# Reading a minibinder interface on an EAL domain-containing protein

The target, an EAL domain-containing protein from Bacillales: MNLRKALERNEFIPFYQPQMNLETNEIIGAEALIRWNHPERGMIAPADFIPKAEETSLIIPIGEWALRTACMQNKKWQDDGFPPITVAVNISAKQFFQSRLPEVVRKVLNETGLEPKYLEIEITESMTLDVESAISTLIELKKIGVMISIDDFRTGYSSLN

The starting design, a 92-residue minibinder: MKEKIEKILKKLEKLLAKGDATPEEVIKELKKTMKELLKIGINVNYGVKIYLDEENGKLIVKVVTIKSKDGKFEAKIEKDENGKVNVVWRLR

Predicted starting complex, target first:
């Protein structure tokens, strides 16, 4: 399966979807979305590979790559003089529960130099409402200073299911 | 239509105005709001933004966003630093 080698072969491409202020129509954020640029199949949408990544736990290293890449890009935009915006990254259940996410987030923010307030962690409602460990993780993330949103959209990894 | 939308959003506005609305409480009310919007032809998704209440260490919600799947309706309900809740919405 080519998915296991995709990271080492630099086959993932970040896409960014602008988020707008409703009153001013100014860009206030960007959502990071992953595409897989497969050498034989071309561009593969998240719906076609994220389920397999979750089954095999490859979503954990892929998700860390997505976090790092989005934070690096937002830091670069700031360094290039663009008005500061938030970058939003979708977090899968396996990343949230099985990857020590707060530690990963701290590491990524330290490595990239992005201030925490410019990173938004997007999670689904199913991750949070019935699990005490989910609340503890969310509190730890908020103590780092990142933004957190809960939604019932499916954007990024599995929005095309 | 304007009056119906304003009435439908009013419970969310009041919930955020209380100042300690938890994610569970807000999402529960959002599901009711989604049903009411659907009855008038507006099929939506939602997002909530999570904050930490420093005084009691609990997660609270200060911002709710609602967007229709066809892109024609959008709303934001937000509690500001002064405790005032602002409701902004549009229907194209």
């Amino acid at each position: 399966m080519n998915l296991r080698k995709a990271l080492e072969r630099n086959e993932f491409i970040p896409f960014y979807q602008p988020q707008m202020n409703l009153e001013t129509n100014e860009i206030i954020g960007a959502e990071a979305l992953i595409r897989w640029n497969h050498p034989e199949r071309g561009m593969i949408a998240p719906a076609d590979f994220i389920p397999k990544a979750e089954e095999t736990s490859l979503i954990i290293p892929i998700g860390e790559w997505a976090l790092r890449t989005a934070c690096m890009q937002n830091k670069k935009w700031q360094d290039d003089g663009f008005p500061p915006i938030t970058v939003a990254v979708n977090i899968s259940a396996k990343q949230f529960f099985q990857s020590r996410l707060p530690e990963v987030v701290r590491k990524v923010l330290n490595e990239t130099g992005l201030e925490p307030k410019y990173l938004e962690i997007e999670i689904t409602e199913s991750m949070t409402l019935d699990v005490e460990s989910a609340i503890s993780t969310l509190i730890e993330l908020k103590k780092i200073g990142v933004m957190i949103s809960i939604d019932d959209f499916r954007t990024g990894y599995s929005s095309l299911n | 239509m304007k009056e119906k939308i304003e009435k439908i959003l009013k419970k969310l506005e009041k919930l955020l105005a209380k100042g300690d609305a938890t994610p569970e409480e807000v999402i529960k009310e959002l599901k009711k709001t989604m049903k009411e919007l659907l009855k008038i032809g507006i099929n939506v998704n939602y997002g909530v933004k999570i904050y930490l209440d420093e005084e009691n260490g609990k997660l609270i919600v200060k911002v709710v966003t609602i967007k229709s799947k066809d892109g024609k309706f959008e709303a934001k309900i937000e509690k500001d630093e002064n405790g005032k809740v602002n409701v902004v919405w549009r229907l194209r």

In the starting complex, the binder's strand 1 pairs with the target strand carrying I148 and I150. The loop before strand 1 meets target D152 and F153, helix 2 reaches target E125, and strand 2 lies against target L138 and I139. Strands 3 and 4 rest near the target's L22.

All structures and binding effects here come from computation rather than measurement. Each mutant is compared with the parent, the best design so far, and its substitutions carry forward only if it is predicted to bind better. Substitutions are always in the binder, and residues numbered above 92 always belong to the target.

## Strand 1 and the loop before it

It seems from the prediction that the I50V mutant binds far less strongly than the parent. I50 pairs backbone to backbone with target I148, hydrogen-bonds through its backbone to K142, and packs against I148 and I150. Valine is just one methylene shorter, yet the mutant has no reliable modelled pose. Close hydrophobic packing may be needed to steady the strand pairing, although the contacts hardly explain so large a loss.

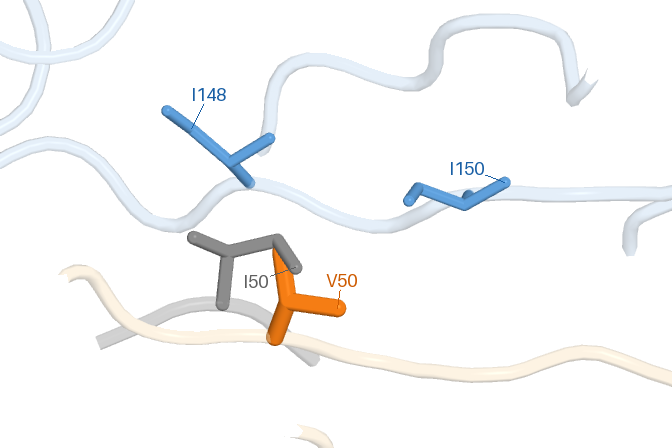
I50V beside target I148 and I150, with the old side chain gray, the new one orange and target residues blue. These views use one predicted model apiece and draw its polar contacts as dashes; the text follows the consensus of the predictions, so the two can differ.

The predicted affinity of V48R/L59F comes out far behind the parent's. V48 pairs with target I150 and packs against it, while L59, on strand 2, lies against L138 and I139. The mutant cannot be placed with confidence. A long charged side chain and an aromatic ring could each upset these aliphatic contacts, and this mutant does not separate their effects.

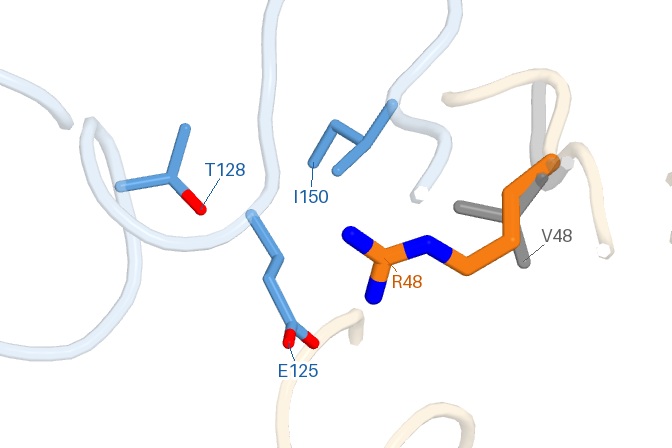
V48R near target E125, T128 and I150, with the mutant laid onto the parent's pose.

With N45D/V88K, the binder is expected to hold the target much less firmly. N45, in the loop, hydrogen-bonds to target D152. D45 keeps its packing on F153 but trades that bond for a negative charge beside another, a likely penalty. On strand 4, V88 touches the target's L22 and E23, whereas K88 reaches only E23. Binder L52 also loses K143. Either substitution could contribute.

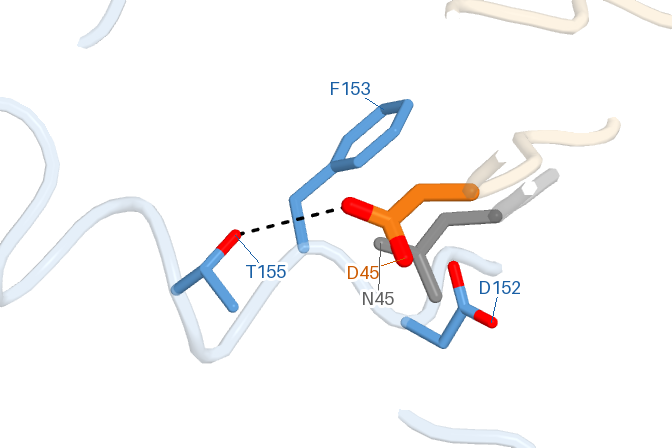
N45D with target D152, F153 and T155.

## Strand 2 and the neighbouring contacts

L59P in the binder greatly weakens predicted binding. The leucine's packing on target L138 and I139 gives way to a complex with no dependable pose. Proline lacks a backbone NH and suits strands poorly, so it may disturb the binder's own sheet as well as removing a hydrophobic contact.

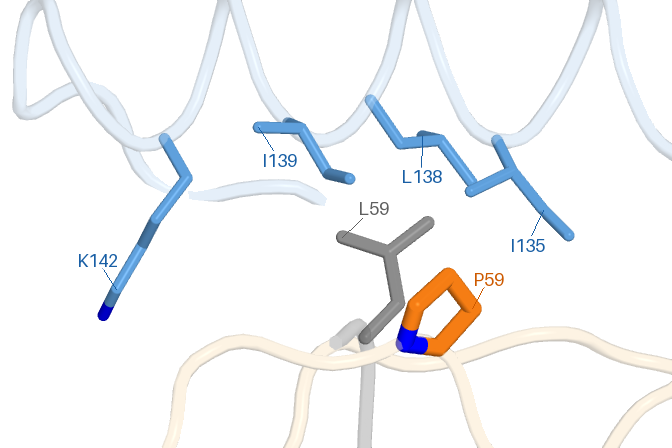
L59P facing target I135, L138, I139 and K142.

The L59Y mutant seems, as modelled, to bind far less strongly than the parent. Again no convincing complex emerges. Tyrosine is at home in strands, so the likelier trouble is fitting its rigid ring and polar hydroxyl where leucine meets target L138 and I139.

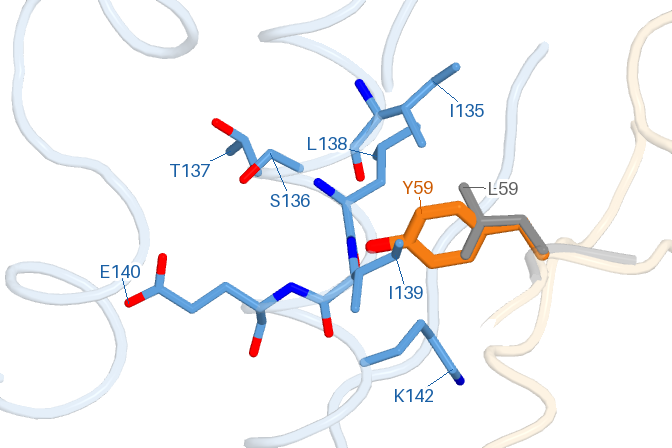
L59Y laid onto the parent's pose, beside the target stretch from I135 to K142.

Set against the parent, the computed affinity of K31H/G57L falls far behind. K31, on helix 2, forms a salt bridge with target E125, and the loop residue G57 only grazes I139. The mutant's placement is uncertain. Histidine is shorter than lysine and mostly neutral, so it would probably give up the bridge, while leucine may strain a loop that relies on glycine's flexibility. Neither can be singled out.

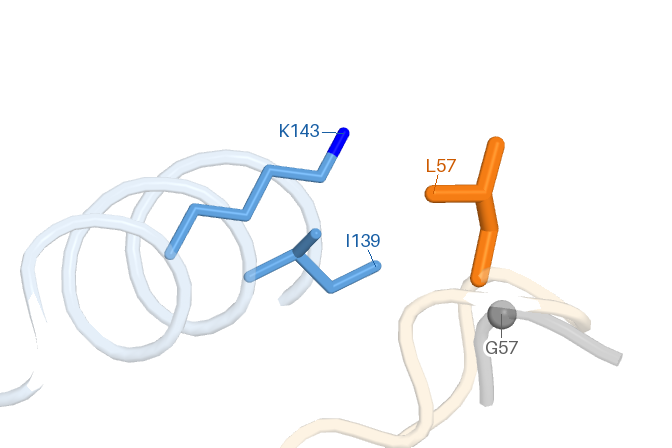
G57L near target I139 and K143, with the mutant laid onto the parent's pose.

With V48W, the binder is predicted to hold the target far less firmly. The compact valine sits against target I150 within the strand pairing, and with tryptophan no reliable pose is found. Together with the earlier arginine mutant, this suggests that the parent's arrangement leaves little room at position 48.

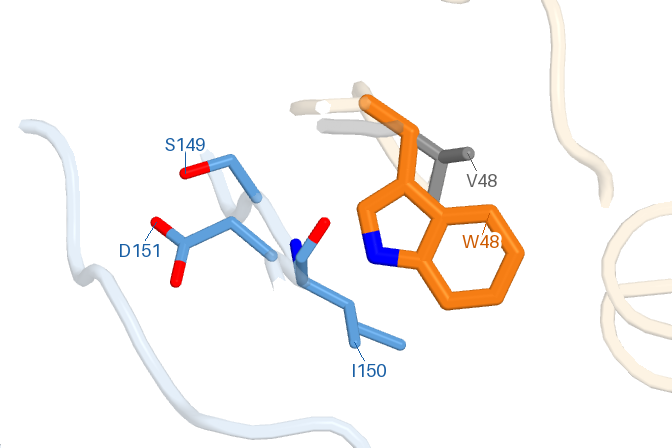
V48W laid onto the parent's pose, next to target S149, I150 and D151.

L59F on its own sharply weakens computed binding. Phenylalanine keeps the hydrophobic character of the leucine that lies on target L138 and I139, yet the complex is left without a trustworthy pose. This substitution would be enough to account for the V48R/L59F result. It also shows that tyrosine's hydroxyl need not be the culprit: the patch appears to select for leucine's shape.

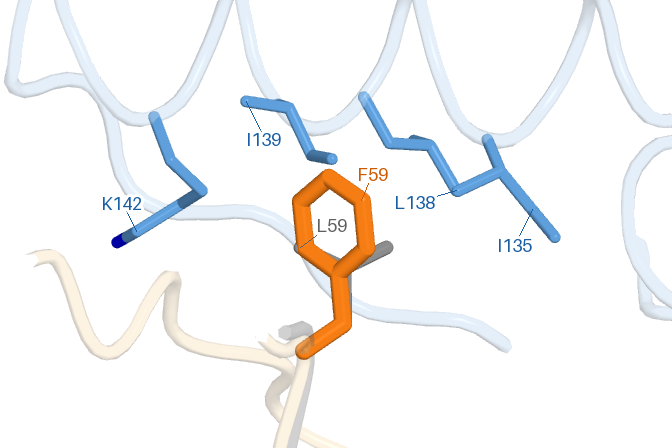
L59F with target I135, L138, I139 and K142.

## Helix 2 and the rim of the interface

The prediction suggests that E74D binds about as strongly as the parent, so it is not kept. On strand 3, the shorter aspartate still packs on the target's L22, as glutamate did, although binder R90 loses its contact with that leucine. This rim position seems tolerant of a small change in length.

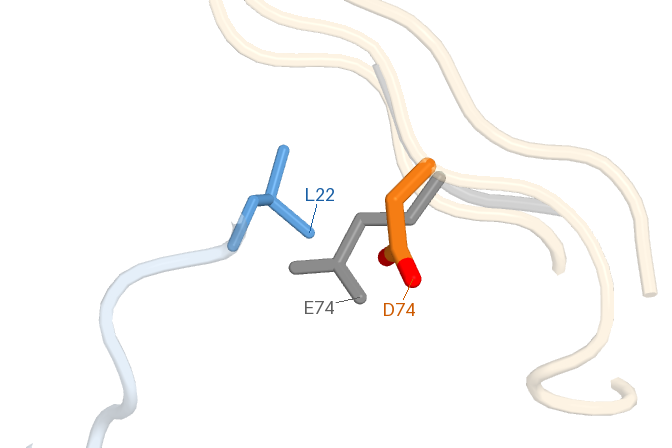
E74D beside the target's L22.

The modelled affinity of I27T/V48T comes out far behind the parent's. I27, on helix 2, packs against target E125, L129 and I150, and V48 also lies on I150. The double mutant has no dependable pose. Threonine keeps the branched shape but brings a hydroxyl, and making both partners of I150 more polar plausibly weakens this cluster. The share of each is unknown.

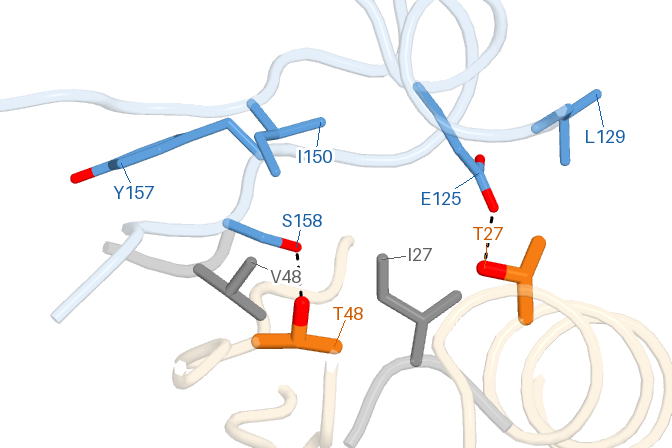
I27T/V48T with target E125, L129, I150, Y157 and S158.

With N45D/A75G, the binder is expected to hold the target less firmly. D45 packs on target D152 and F153, but again a like-charge approach replaces the hydrogen bond to D152. Binder Y46 loses its packing and a backbone hydrogen bond there too. On strand 3, A75 only brushes the target's L22; G75 makes no lasting contact, and V88 loses that leucine as well. Repulsion from D152 is the common suspect in both N45D mutants, though neither isolates it.

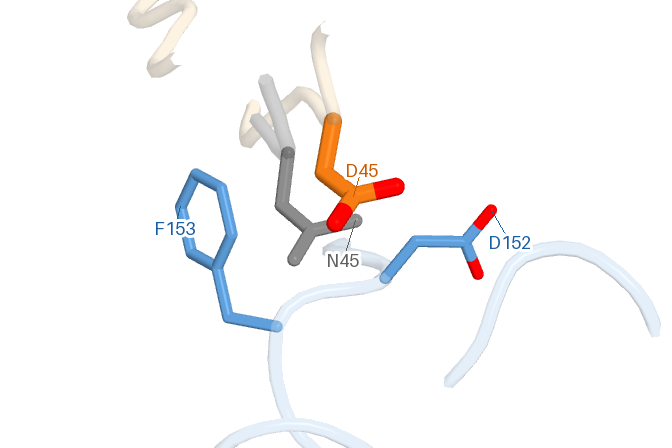
N45D next to target D152 and F153.

E24K in the binder strengthens predicted binding, and this mutant becomes the parent. E24, on helix 2, makes only a glancing contact with target L129, whereas K24 forms a salt bridge with D130. Reversing the charge probably helps by presenting a positive group to an acidic part of the target.

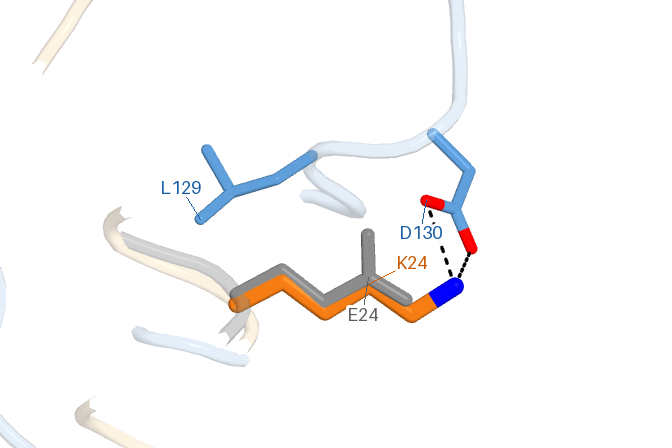
E24K with target L129 and D130.

It seems from the prediction that E54Y/K76R binds more strongly than the parent, and both substitutions carry forward. E54, on strand 1, has no steady partner, while Y54 packs against target I139, K142 and K143. An aromatic ring suits such a surface, since the long stems of lysines are hydrophobic too. Position 76, on strand 3, only skims the target's L22 as either lysine or arginine. The contacts point to Y54, but it is not tested alone.

The binder also shifts on the target. I27 leaves I150 and, with L30 and M34, gathers around target F153, while N45 loses both D152 and F153. Lessons from the earlier pose may therefore no longer apply.

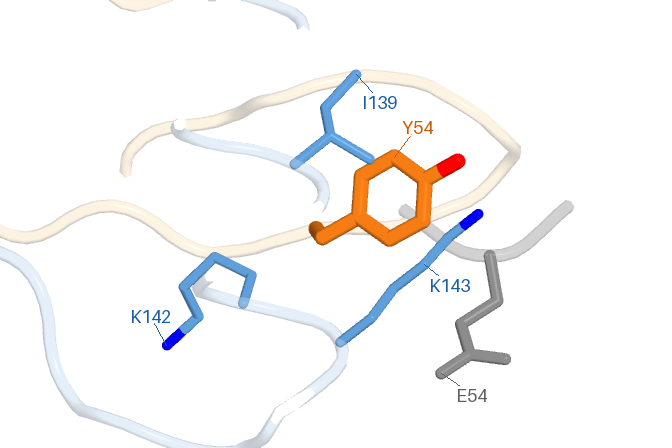
E54Y with target I139, K142 and K143, the old binder laid onto the new pose.

## The loop and strand 1 along target residues 149 to 155

The computed affinity of Y46R/V48A comes out ahead, making it the new parent. In the shifted pose, Y46 scarcely reaches target S159. R46 forms a salt bridge with D152, packs on D152 and R154, and pairs backbone to backbone with F153. These contacts apparently outweigh its closeness to the positive R154. Position 48 lies on F153 as either valine or alanine.

Nearby, binder N45 gains a hydrogen bond to the backbone of T155, and K49 trades packing on E122 for packing on S149. The smaller alanine may let the loop settle closer, but the credit belongs to the pair.

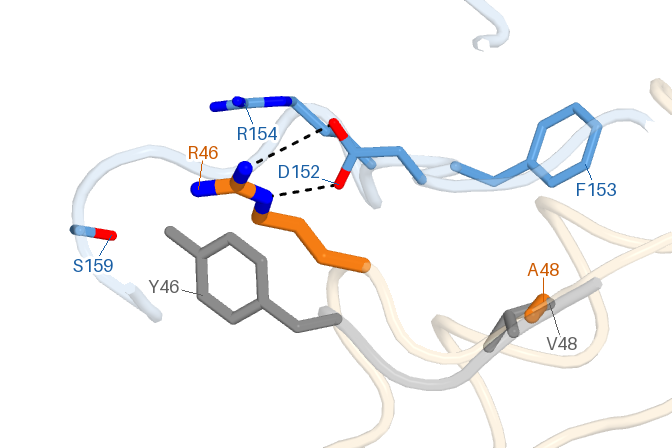
Y46R/V48A with target D152, F153, R154 and S159.

With A48T, the binder is predicted to hold the target just as firmly, and alanine stays. T48 still packs on target F153. The backbone pairing of R46 with F153 and the bond from N45 to T155 disappear, but so does the close approach of R46 to R154, so losses and relief may cancel. In this pose, position 48 accepts a small polar side chain.

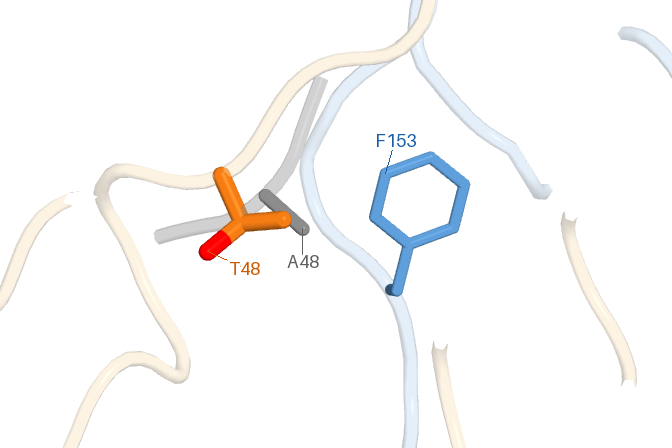
A48T against target F153.

N45D alone leaves predicted binding about as it is, and is not kept. Like asparagine, D45 hydrogen-bonds to the backbone of target T155, and it adds a further bond to T155 and packing on R154, for no evident gain. Position 45 no longer sits against D152, which probably explains why an acid is tolerated here although both earlier N45D mutants fell behind.

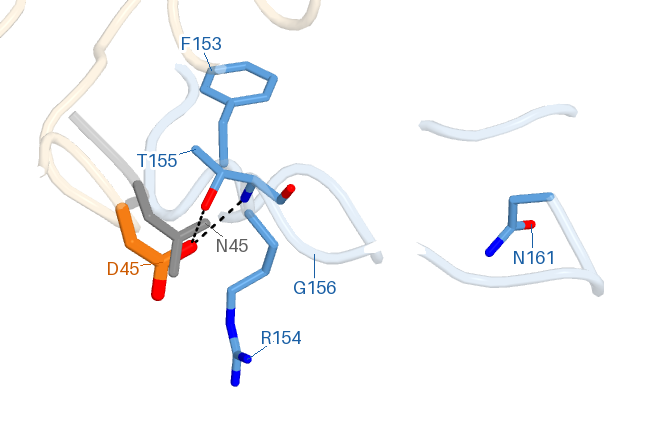
N45D near target F153, R154, T155 and G156.

The A48V/K49F mutant seems, as modelled, to bind less strongly than the parent. K49 forms salt bridges with target E120 and E122 and packs on S149 and D151; F49 retains only the packing on D151. V48 still touches F153, but R46 loses its backbone pairing with F153 and its packing on D152, and N45 lets go of T155. Binder K31 gains packing and a hydrogen bond to the backbone of R154, evidently too little to compensate. The lost charge is a likely cause, though valine may also displace the loop.

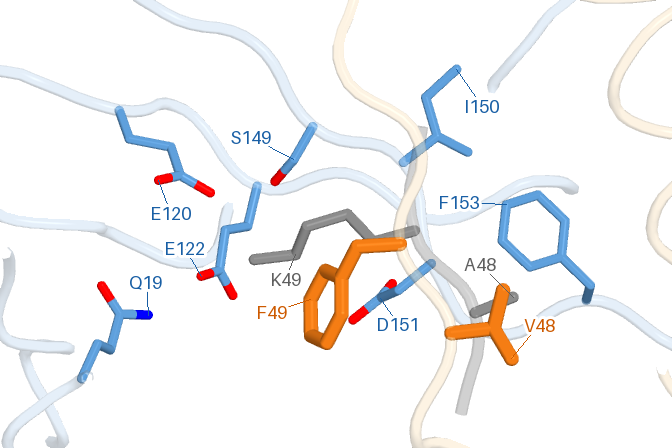
A48V/K49F with target E120, E122, S149, D151 and F153.

Set against the parent, the predicted affinity of R46I/K49I comes out behind. I46 has no steady target contact, giving up the salt bridge to D152 and the pairing with F153. I49 only grazes S149, I150, D151 and F153, without the bridges to E120 and E122, and N45 again loses T155. Hydrophobic side chains appear to be poor partners for this acidic surface, though the two losses cannot be weighed separately.

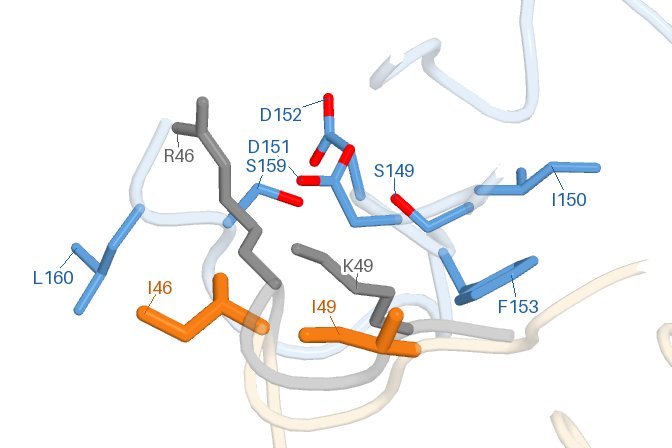
R46I/K49I beside target S149 through F153, S159 and L160.

## The whole interface

The best design carries E24K/Y46R/V48A/E54Y/K76R: MKEKIEKILKKLEKLLAKGDATPKEVIKELKKTMKELLKIGINVNRGAKIYLDYENGKLIVKVVTIKSKDGKFEARIEKDENGKVNVVWRLR

It is predicted to bind far better than the starting design, with a confidently modelled interface. The strand pairing has slid by two residues: binder I50 now pairs with target I150, and L52 with I148. The bridge from K24 to D130 is not among the final contacts, so its role after the shift is uncertain.

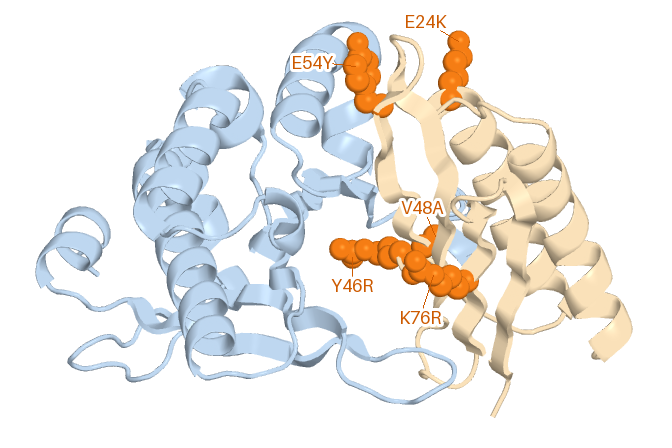
The final complex, with the target pale blue, the binder pale orange and the side chains that differ from the start as orange spheres.

## What the predictions favor

The predictions favor a binder strand that pairs with target I148 and I150, carrying isoleucine at 50 and leucine at 52. Leucine at 59 suits the L138 and I139 patch, and tyrosine at 54 covers I139, K142 and K143. Target F153 is surrounded by hydrophobic I27, L30, M34 and I50, with a small residue, alanine or threonine, at 48.

Around this core, they favor long positive side chains facing the target's acids: K31 for E125, R46 for D152, and K49 for E120 and E122. Lysine at 24 is preferred to glutamate, at least in the starting pose. The rim at the target's L22 accepts either acid at 74.

They argue against aromatics or proline at 59, hydrophobic replacements for R46 and K49, and an acid placed beside D152. In the starting pose they also disfavor a shorter side chain at 50 and bulk at 48. As position 45 illustrates, each preference depends on which target residue the side chain faces, and needs rechecking whenever the pose moves.